Nanobody design against TusB

The target was sulfurtransferase complex subunit TusB from Methylococcales: MGVLHLVSRSPGESLALAQCLERAGASDAVLLLEGGVYAAIKDSVLAPKLAGSMQCVTIHALAPDLRARGIAAEEVIAGVVLIEYEGFVELSILHNPIISWS

The starting nanobody was: QVQLQESGGGLVQPGGSLRLSCAASGDTSNIWLTGWYRQAPGHQRELVAVKYLLGYTYYTESVKGRFTISRDNARKMVYLQMNSLKPEDTAVYYCNARVFGGGGPGSGDGAYWGQGTQVTVSS

A model of the two together, with the target as the first chain:
Amino acid sequence: MGVLHLVSRSPGESLALAQCLERAGASDAVLLLEGGVYAAIKDSVLAPKLAGSMQCVTIHALAPDLRARGIAAEEVIAGVVLIEYEGFVELSILHNPIISWS
Amino acid sequence: QVQLQESGGGLVQPGGSLRLSCAASGDTSNIWLTGWYRQAPGHQRELVAVKYLLGYTYYTESVKGRFTISRDNARKMVYLQMNSLKPEDTAVYYCNARVFGGGGPGSGDGAYWGQGTQVTVSS
């Protein structure tokens, strides 16, 4: 089974997402949550790298965390899957191991 | 190891409907995500809808309420029902499947893709 990568820090706070994207394999999934959801905004510093990675890795953002930060779905990079908690549960069941990046 | 073939595309008037079908064959037992993407001329391929193995679904905002993804596991089929079609829905639509273990090197994306079916919405 592929790895589920959790990224909870924004690109302005850490190198977590950049490091994660260098390691993630084609069968892996990435979930942006908490402050990490800022990476999914169209004008974020890692937006080009994230867009490039979507050809190989499924990129997800937790919709409750986007809403909590006032980020509209239209502000999110096209191709990022916006998931609710039910989708997070599915990802956690379907992937092993689960690795946090901070 | 997985082959995907789309069908059901065509020309339709604004406000019309189409149903796209995607037939999966080969070693389909490890599929955990199926979905539809589209690519309009001059644009990058964009996500339209996905369905996870356990039933969770996601739709991109521009199609929410108009498009419905469904799956028939016995027939190894994935469908996209497209209602209230608009000219901006004009694109080549691609079926996609992701498997546990990913794709091979060089093919690079961890996914299998169909060859696409053209949808054109115009009067």
């Amino acid at each position: 089974m592929g790895v589920l990568h959790l990224v909870s820090r924004s690109p302005g706070e850490s190198l977590a997402l950049a490091q994660c994207l260098e390691r993630a394999g084609a069968s892996d999934a990435v979930l942006l949550l908490e402050g990490g959801v800022y990476a999914a905004i169209k004008d974020s510093v890692l937006a080009p790298k994230l867009a490039g990675s979507m050809q190989c890795v499924t990129i997800h953002a937790l919709a409750p965390d986007l809403r909590a930060r006032g980020i509209a779905a239209e502000e999110v990079i096209a191709g990022v899957v916006l998931i609710e908690y039910e989708g997070f549960v599915e990802l956690s069941i379907l992937h092993n191991p689960i690795i946090s990046w901070s | 190891q997985v082959q995907l073939q789309e069908s059901g595309g065509g020309l339709v008037q604004p406000g019309g409907s189409l149903r796209l079908s995607c037939a999966a064959s080969g070693d389909t037992s490890n599929i955990w995500l199926t979905g539809w993407y589209r690519q309009a001329p001059g644009h990058q391929r964009e996500l339209v809808a996905v369905k996870y193995l356990l039933g969770y679904t996601y739709y991109t905002e521009s199609v929410k309420g108009r498009f419905t993804i469904s799956r028939d596991n016995a027939r190894k089929m994935v469908y996209l029902q497209m209602n209230s079609l608009k000219p901006e829905d004009t694109a080549v639509y691609y079926c996609n499947a992701r498997v546990f273990g990913g794709g091979g090197p060089g093919s690079g994306d961890g996914a299998y893709w169909g060859q696409g079916t053209q949808v054109t919405v115009s009067s």

The site centred on the target helix from Glu86 to Leu94 and the neighbouring strands carrying Thr58, His60 and Val81 to Ile83. The binder's CDR2 lay across this surface, CDR1 met target His95, and CDR3 extended toward target Ala26 and Cys56. Numbering is sequential along each chain and follows no antibody scheme.

All structures and effects on binding were computed predictions, not measurements. Each trial altered the template, the best design up to that point.

Trial 1 made G102D and G110L in CDR3, where the glycines grazed target Ser27, Ala26 and Cys56. The pair was predicted to be strongly deleterious. No reliable complex emerged, perhaps because the loop needed glycine's flexibility or small size, particularly at position 110.

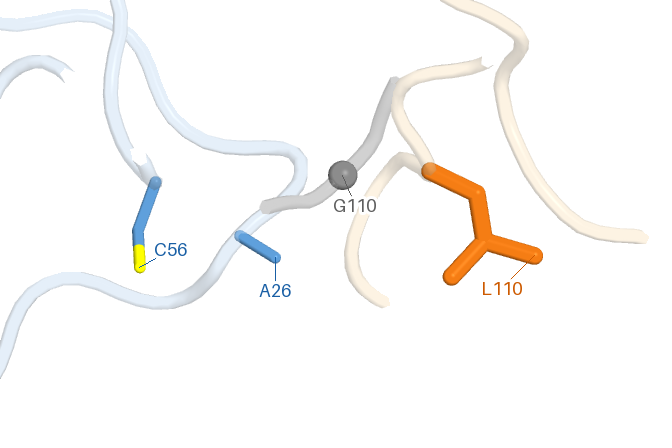
G110L overlaid on the template pose near target Ala26 and Cys56, with the old residue gray, the new orange and the target blue. Each close-up shows one of several predicted models, with close polar atoms joined by dashes; a bond that most other predictions lack is treated as absent in the text.

Trial 2 combined Y56F and F100Y. Binder Tyr56 rested on target Ile83, Glu86 and Gly87 and hydrogen-bonded to the Glu84 backbone, while binder Phe100 touched target Met1 and Leu94. These changes were expected to hurt. The binder's placement became uncertain, possibly from removing a bonding hydroxyl or adding one beside nonpolar groups.

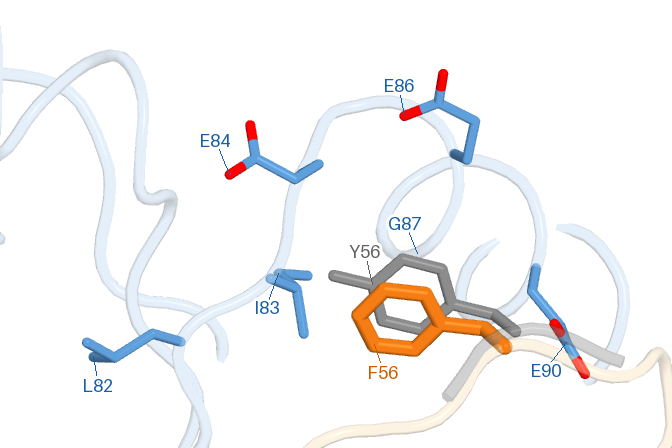
Y56F beside target Ile83, Glu84 and Gly87.

In trial 3, G55A and Y56K altered two residues whose backbones hydrogen-bonded to target Glu90. The prediction was deleterious, with no dependable pose. Alanine may have strained the turn, and lysine lacks tyrosine's flat packing face.

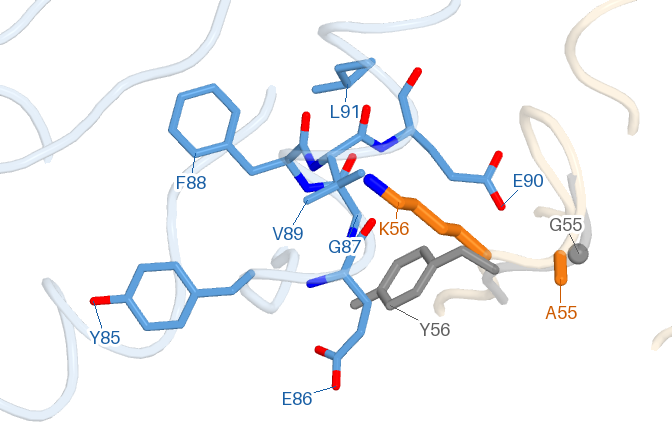
G55A and Y56K overlaid on the template pose near target Gly87 and Glu90.

Trial 4 introduced L53S, G108S, D109W and A111N. Binder Leu53 lay against target Leu94, positions 108 and 109 skimmed the target around Ala26, and position 111 had no steady partner. The set was expected to help greatly and became the template. Binder Asn111 now hydrogen-bonded to the target Gln55 backbone, Ser53 and Ser108 made only glancing contact, and Trp109 made none consistently. Binder Trp32 gained target Thr58 and Leu91, although binder Leu54 lost its backbone bond to target Glu90. The new bond and closer packing may have contributed, but no change was isolated.

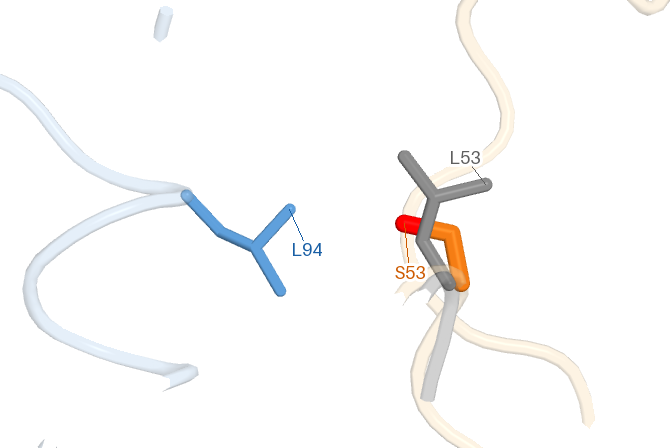
L53S beside target Leu94.

Trial 5 tried W32R and Y56R, replacing the ring on target Thr58, Leu91 and His95 and the ring on target Ile83 and Gly87. It was predicted to be highly deleterious. The binder found no convincing position, plausibly because charged side chains suited these packing surfaces poorly.

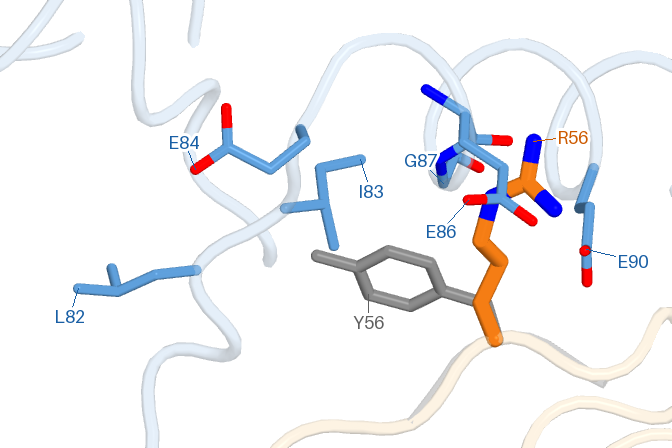
Y56R overlaid on the template pose near target Ile83 and Glu90.

Trial 6 paired Y56R with Y58S. Alongside Tyr56, binder Tyr58 covered target Val81 and Leu82 and bonded to the Val80 backbone. The combination was expected to hurt badly and gave no trustworthy complex. Nearby target glutamates apparently did not make arginine an adequate substitute, though the two changes could not be separated.

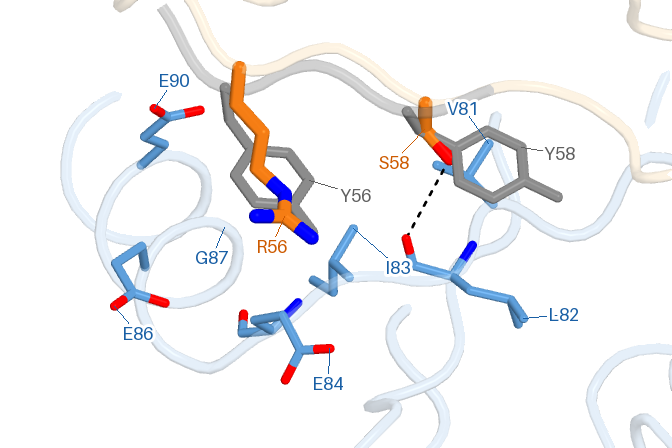
Y56R and Y58S along target Val81 to Glu84.

Trial 7 made L54Y and N111M. The leucine had nestled against target Glu90, Ile93 and Leu94, and the asparagine had bonded to target Gln55. A strongly deleterious effect was predicted, with the pose unresolved. Tyrosine may have crowded the helix, and methionine could not replace the amide's hydrogen bond.

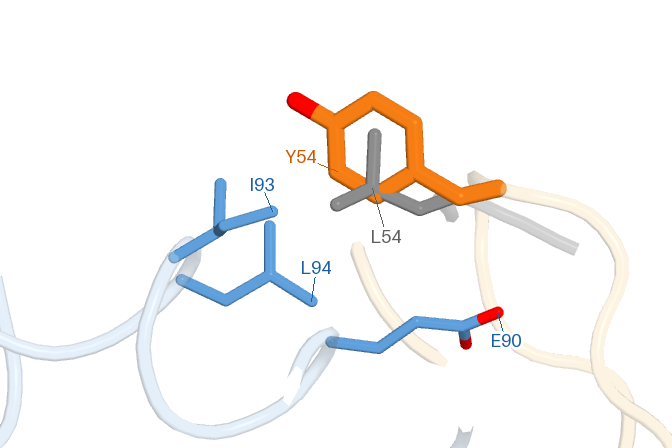
L54Y beside target Glu90, Ile93 and Leu94.

Trial 8 combined Y52R and Y58W. Binder Tyr52 hydrogen-bonded to target His60 and contacted Gly87, Glu90, Leu91 and Leu94, while binder Tyr58 lay on target Val81. This was expected to hurt severely. No reliable pose formed, suggesting that arginine fitted poorly among the leucines or that tryptophan crowded the strand.

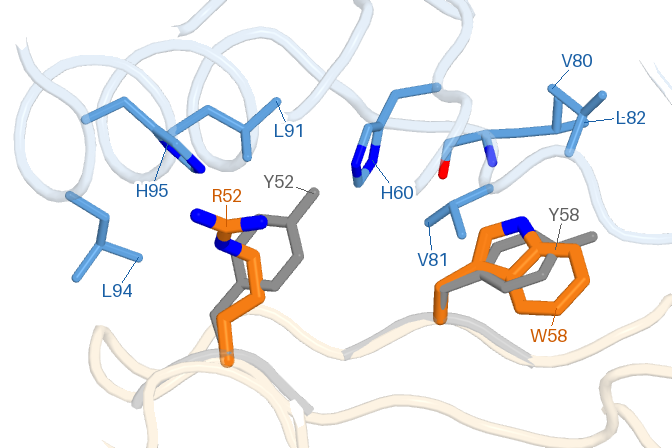
Y52R and Y58W overlaid on the template pose near target His60, Val81 and Leu91.

Trial 9 introduced T34V and V99A. Binder Thr34 had no persistent target contact, and Val99 only brushed target Ser27. Predicted to be highly beneficial, both changes entered the template. Their contacts stayed the same and did not explain the gain; an effect on the binder's own loop packing was one possibility.

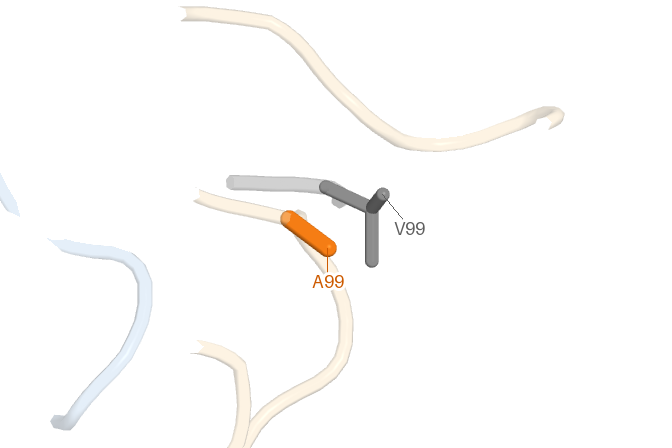
V99A, with no target residue near enough to show.

Trial 10 made G102I and G104S, at glycines that skimmed the target's Gly25 to Ser27 loop. The result was predicted to be neutral, so the template stayed. Binder Ile102 had no steady contact and Ser104 kept its light ones, suggesting that these positions contributed little.

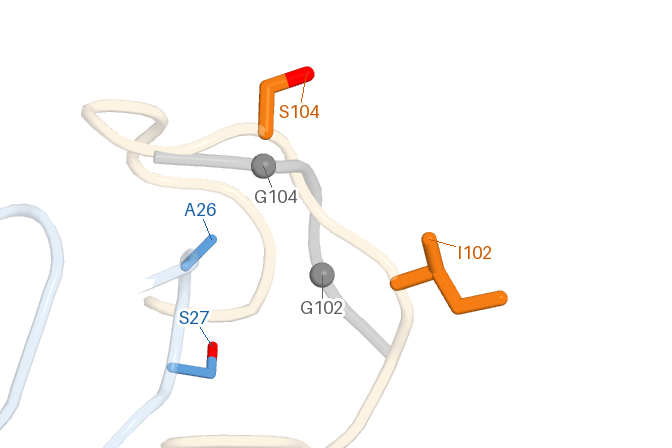
G102I and G104S near target Ala26 and Ser27.

Trial 11 tried Y56W and S107G. The tyrosine had bonded to target Glu84, and the serine had grazed target Ala26, Gln55 and Cys56. The changes were expected to hurt considerably. Binder Trp56 kept the old packing and added target Val81, but lost the Glu84 bond. Packing also disappeared between binder Tyr52 and target His60, and between binder Pro105 and target Arg23. A larger ring probably could not compensate for the missing hydroxyl.

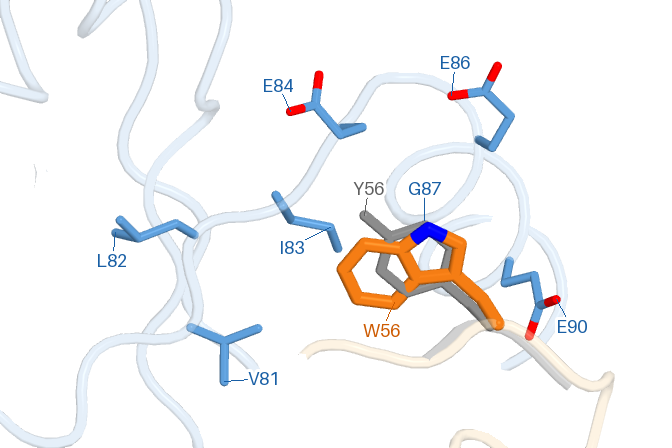
Y56W beside target Val81, Ile83 and Glu84.

Trial 12 combined Y52F, Y56S, P105L and G106M. The tyrosines had bonded to target His60 and Glu84, the proline met target Arg23, and the glycine brushed target Ala24 and Cys56. The set was predicted to be very deleterious. Docking was uncertain, plausibly because both tyrosine hydroxyls were gone.

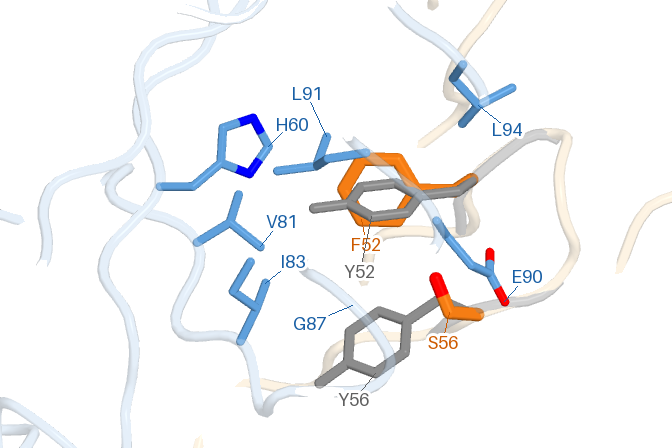
Y52F and Y56S overlaid on the template pose near target His60 and Ile83.

In trial 13, Y52I and F100N replaced the partner of target His60 and the ring on target Met1, Gly2 and Leu94. They were expected to hurt greatly. The binder shifted, putting Ile52 on target Tyr85 and Phe88 and its own Asn100 faintly against target Ser100. Losing both rings probably undermined the original fit.

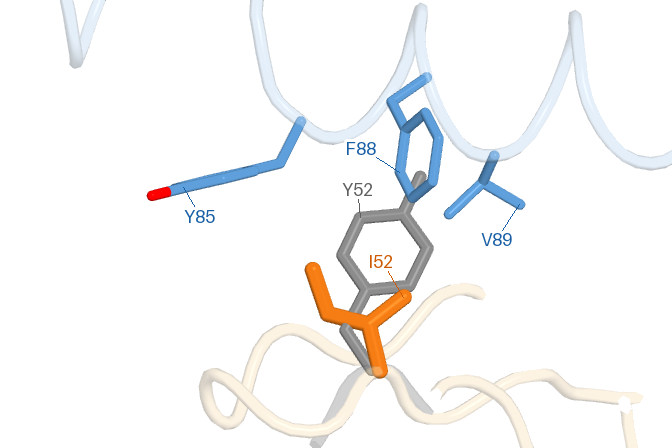
Y52I near target Tyr85 and Phe88, with the template overlaid on the variant's pose.

Trial 14 made Y56K, Y58R, R98S and S107I. The tyrosines covered target Val81 to Ile83, the arginine bonded to the target Met54 backbone and touched Thr58, and the serine made light contacts. The prediction was sharply deleterious, without a credible pose. Loss of the bonds from binder Tyr56 and Arg98 was a likely contributor.

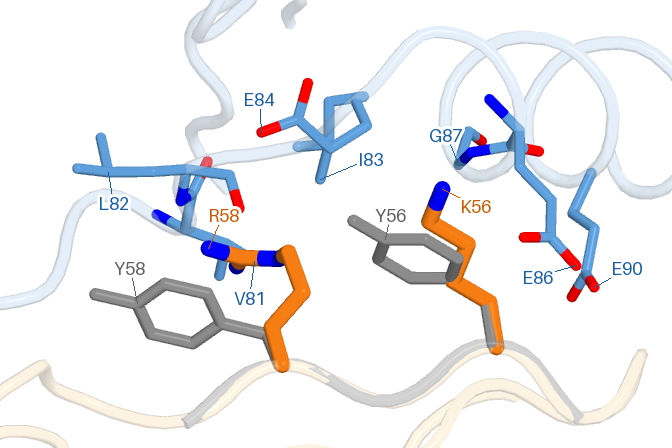
Y56K and Y58R overlaid on the template pose along target Val81 to Glu84.

Trial 15 introduced L54M, Y56F, R98V and P105D, at residues contacting target Ile93, Glu84, Met54 and Arg23, respectively. These were expected to hurt substantially. No dependable complex resulted, perhaps because neither phenylalanine nor valine could supply the former side-chain hydrogen bonds.

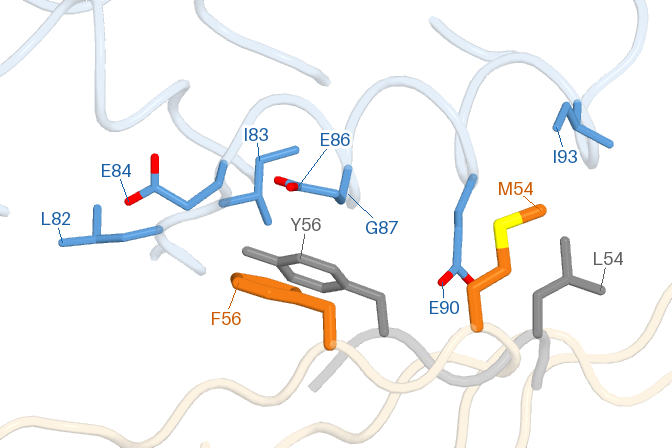
L54M and Y56F near target Glu84, Glu90 and Ile93.

Trial 16 paired Y58S with S108K. The tyrosine rested on target Val81 and Leu82, and the serine lightly touched target Gln55 and Cys56. The pair was predicted to be beneficial and was carried forward. Binder Ser58 hydrogen-bonded to the target Leu82 backbone, and binder Lys108 bonded to and lay along target Gln55. Binder Val50 gained target Val81, while binder Leu47 lost target Gly79. The new bonds may together have outweighed the lost ring.

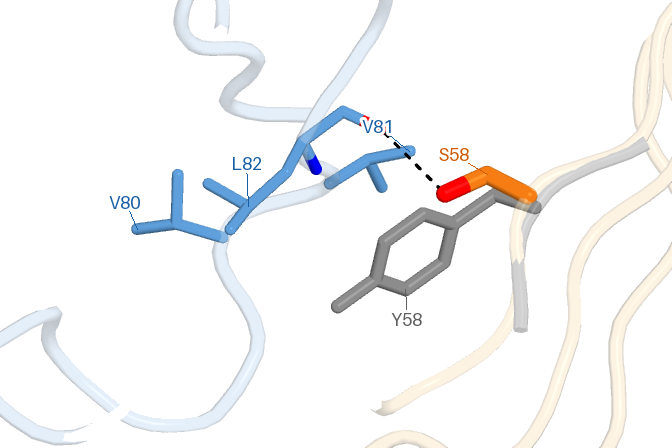
Y58S beside target Val80, Val81 and Leu82.

Trial 17 tried Y52W, S53G, G106L and K108R. The tyrosine and lysine had bonded to target His60 and Gln55, while the other two made glancing contacts. The changes were expected to hurt markedly. In a different pose, binder Trp52 met target Glu86 and Val89, binder Leu106 met target Ile99 and Trp101, and binder Arg108 met target Pro97. Tryptophan may have been too bulky for the original niche.

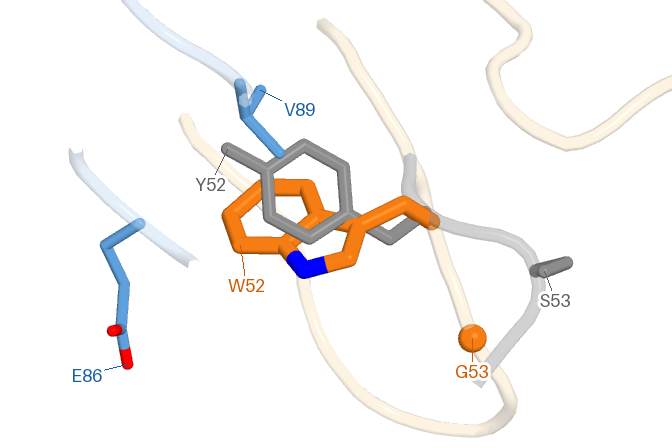
Y52W and S53G with target Glu86 and Val89, the template overlaid on the variant's pose.

Trial 18 combined Y56E, S58L, R98F and W109F. The first three positions had bonded to the target backbone at Glu84, Leu82 and Met54, and the tryptophan grazed target Ala26. The set was predicted to be strongly deleterious. No reliable pose remained, probably reflecting lost bonds and repulsion from target Glu86 and Glu90.

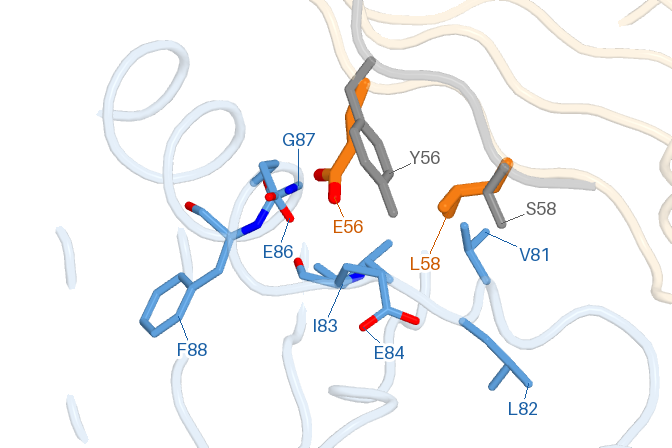
Y56E and S58L overlaid on the template pose near target Leu82, Glu84 and Glu86.

The best design came from trial 16 and carried T34V, L53S, Y58S, V99A, G108K, D109W and A111N. Its interface was confidently modelled, and it was predicted to bind far better than the start.

Its sequence was: QVQLQESGGGLVQPGGSLRLSCAASGDTSNIWLVGWYRQAPGHQRELVAVKYSLGYTSYTESVKGRFTISRDNARKMVYLQMNSLKPEDTAVYYCNARAFGGGGPGSKWGNYWGQGTQVTVSS

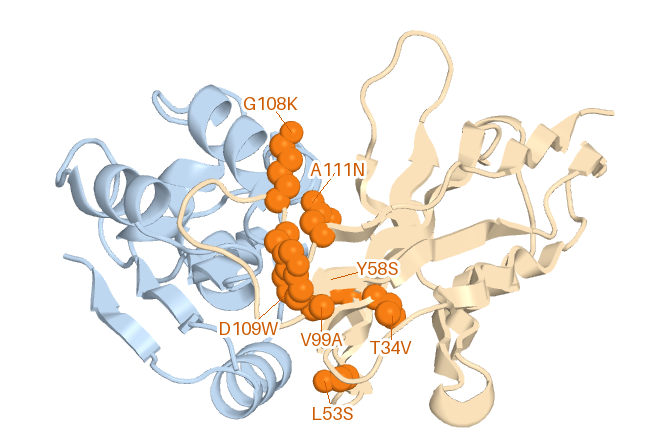
The final complex, with the target pale blue, the binder pale orange and changed side chains as orange spheres.

The predictions favored tyrosine at binder positions 52 and 56, each laying a ring against the target helix and offering a hydroxyl, to target His60 and the Glu84 backbone respectively. Every variant replacing either fared worse, although always with other changes present. Around them, binder Trp32, Leu54 and Phe100 supplied nonpolar packing over target Leu91 to His95, and the backbone of binder Gly55 and Tyr56 engaged target Glu90.

At the edges, the favored design used hydrogen-bonding side chains: binder Ser58, Arg98 and Asn111 to the target backbone, and binder Lys108 to target Gln55. Binder Val34 and Ala99 were favored as a pair, while positions 102 and 104 tolerated isoleucine and serine. The predictions argued against charged or larger residues at 52 and 56, removing their hydroxyls, making the surrounding aromatic contacts polar, and trading the edge hydrogen bonds for hydrophobic bulk.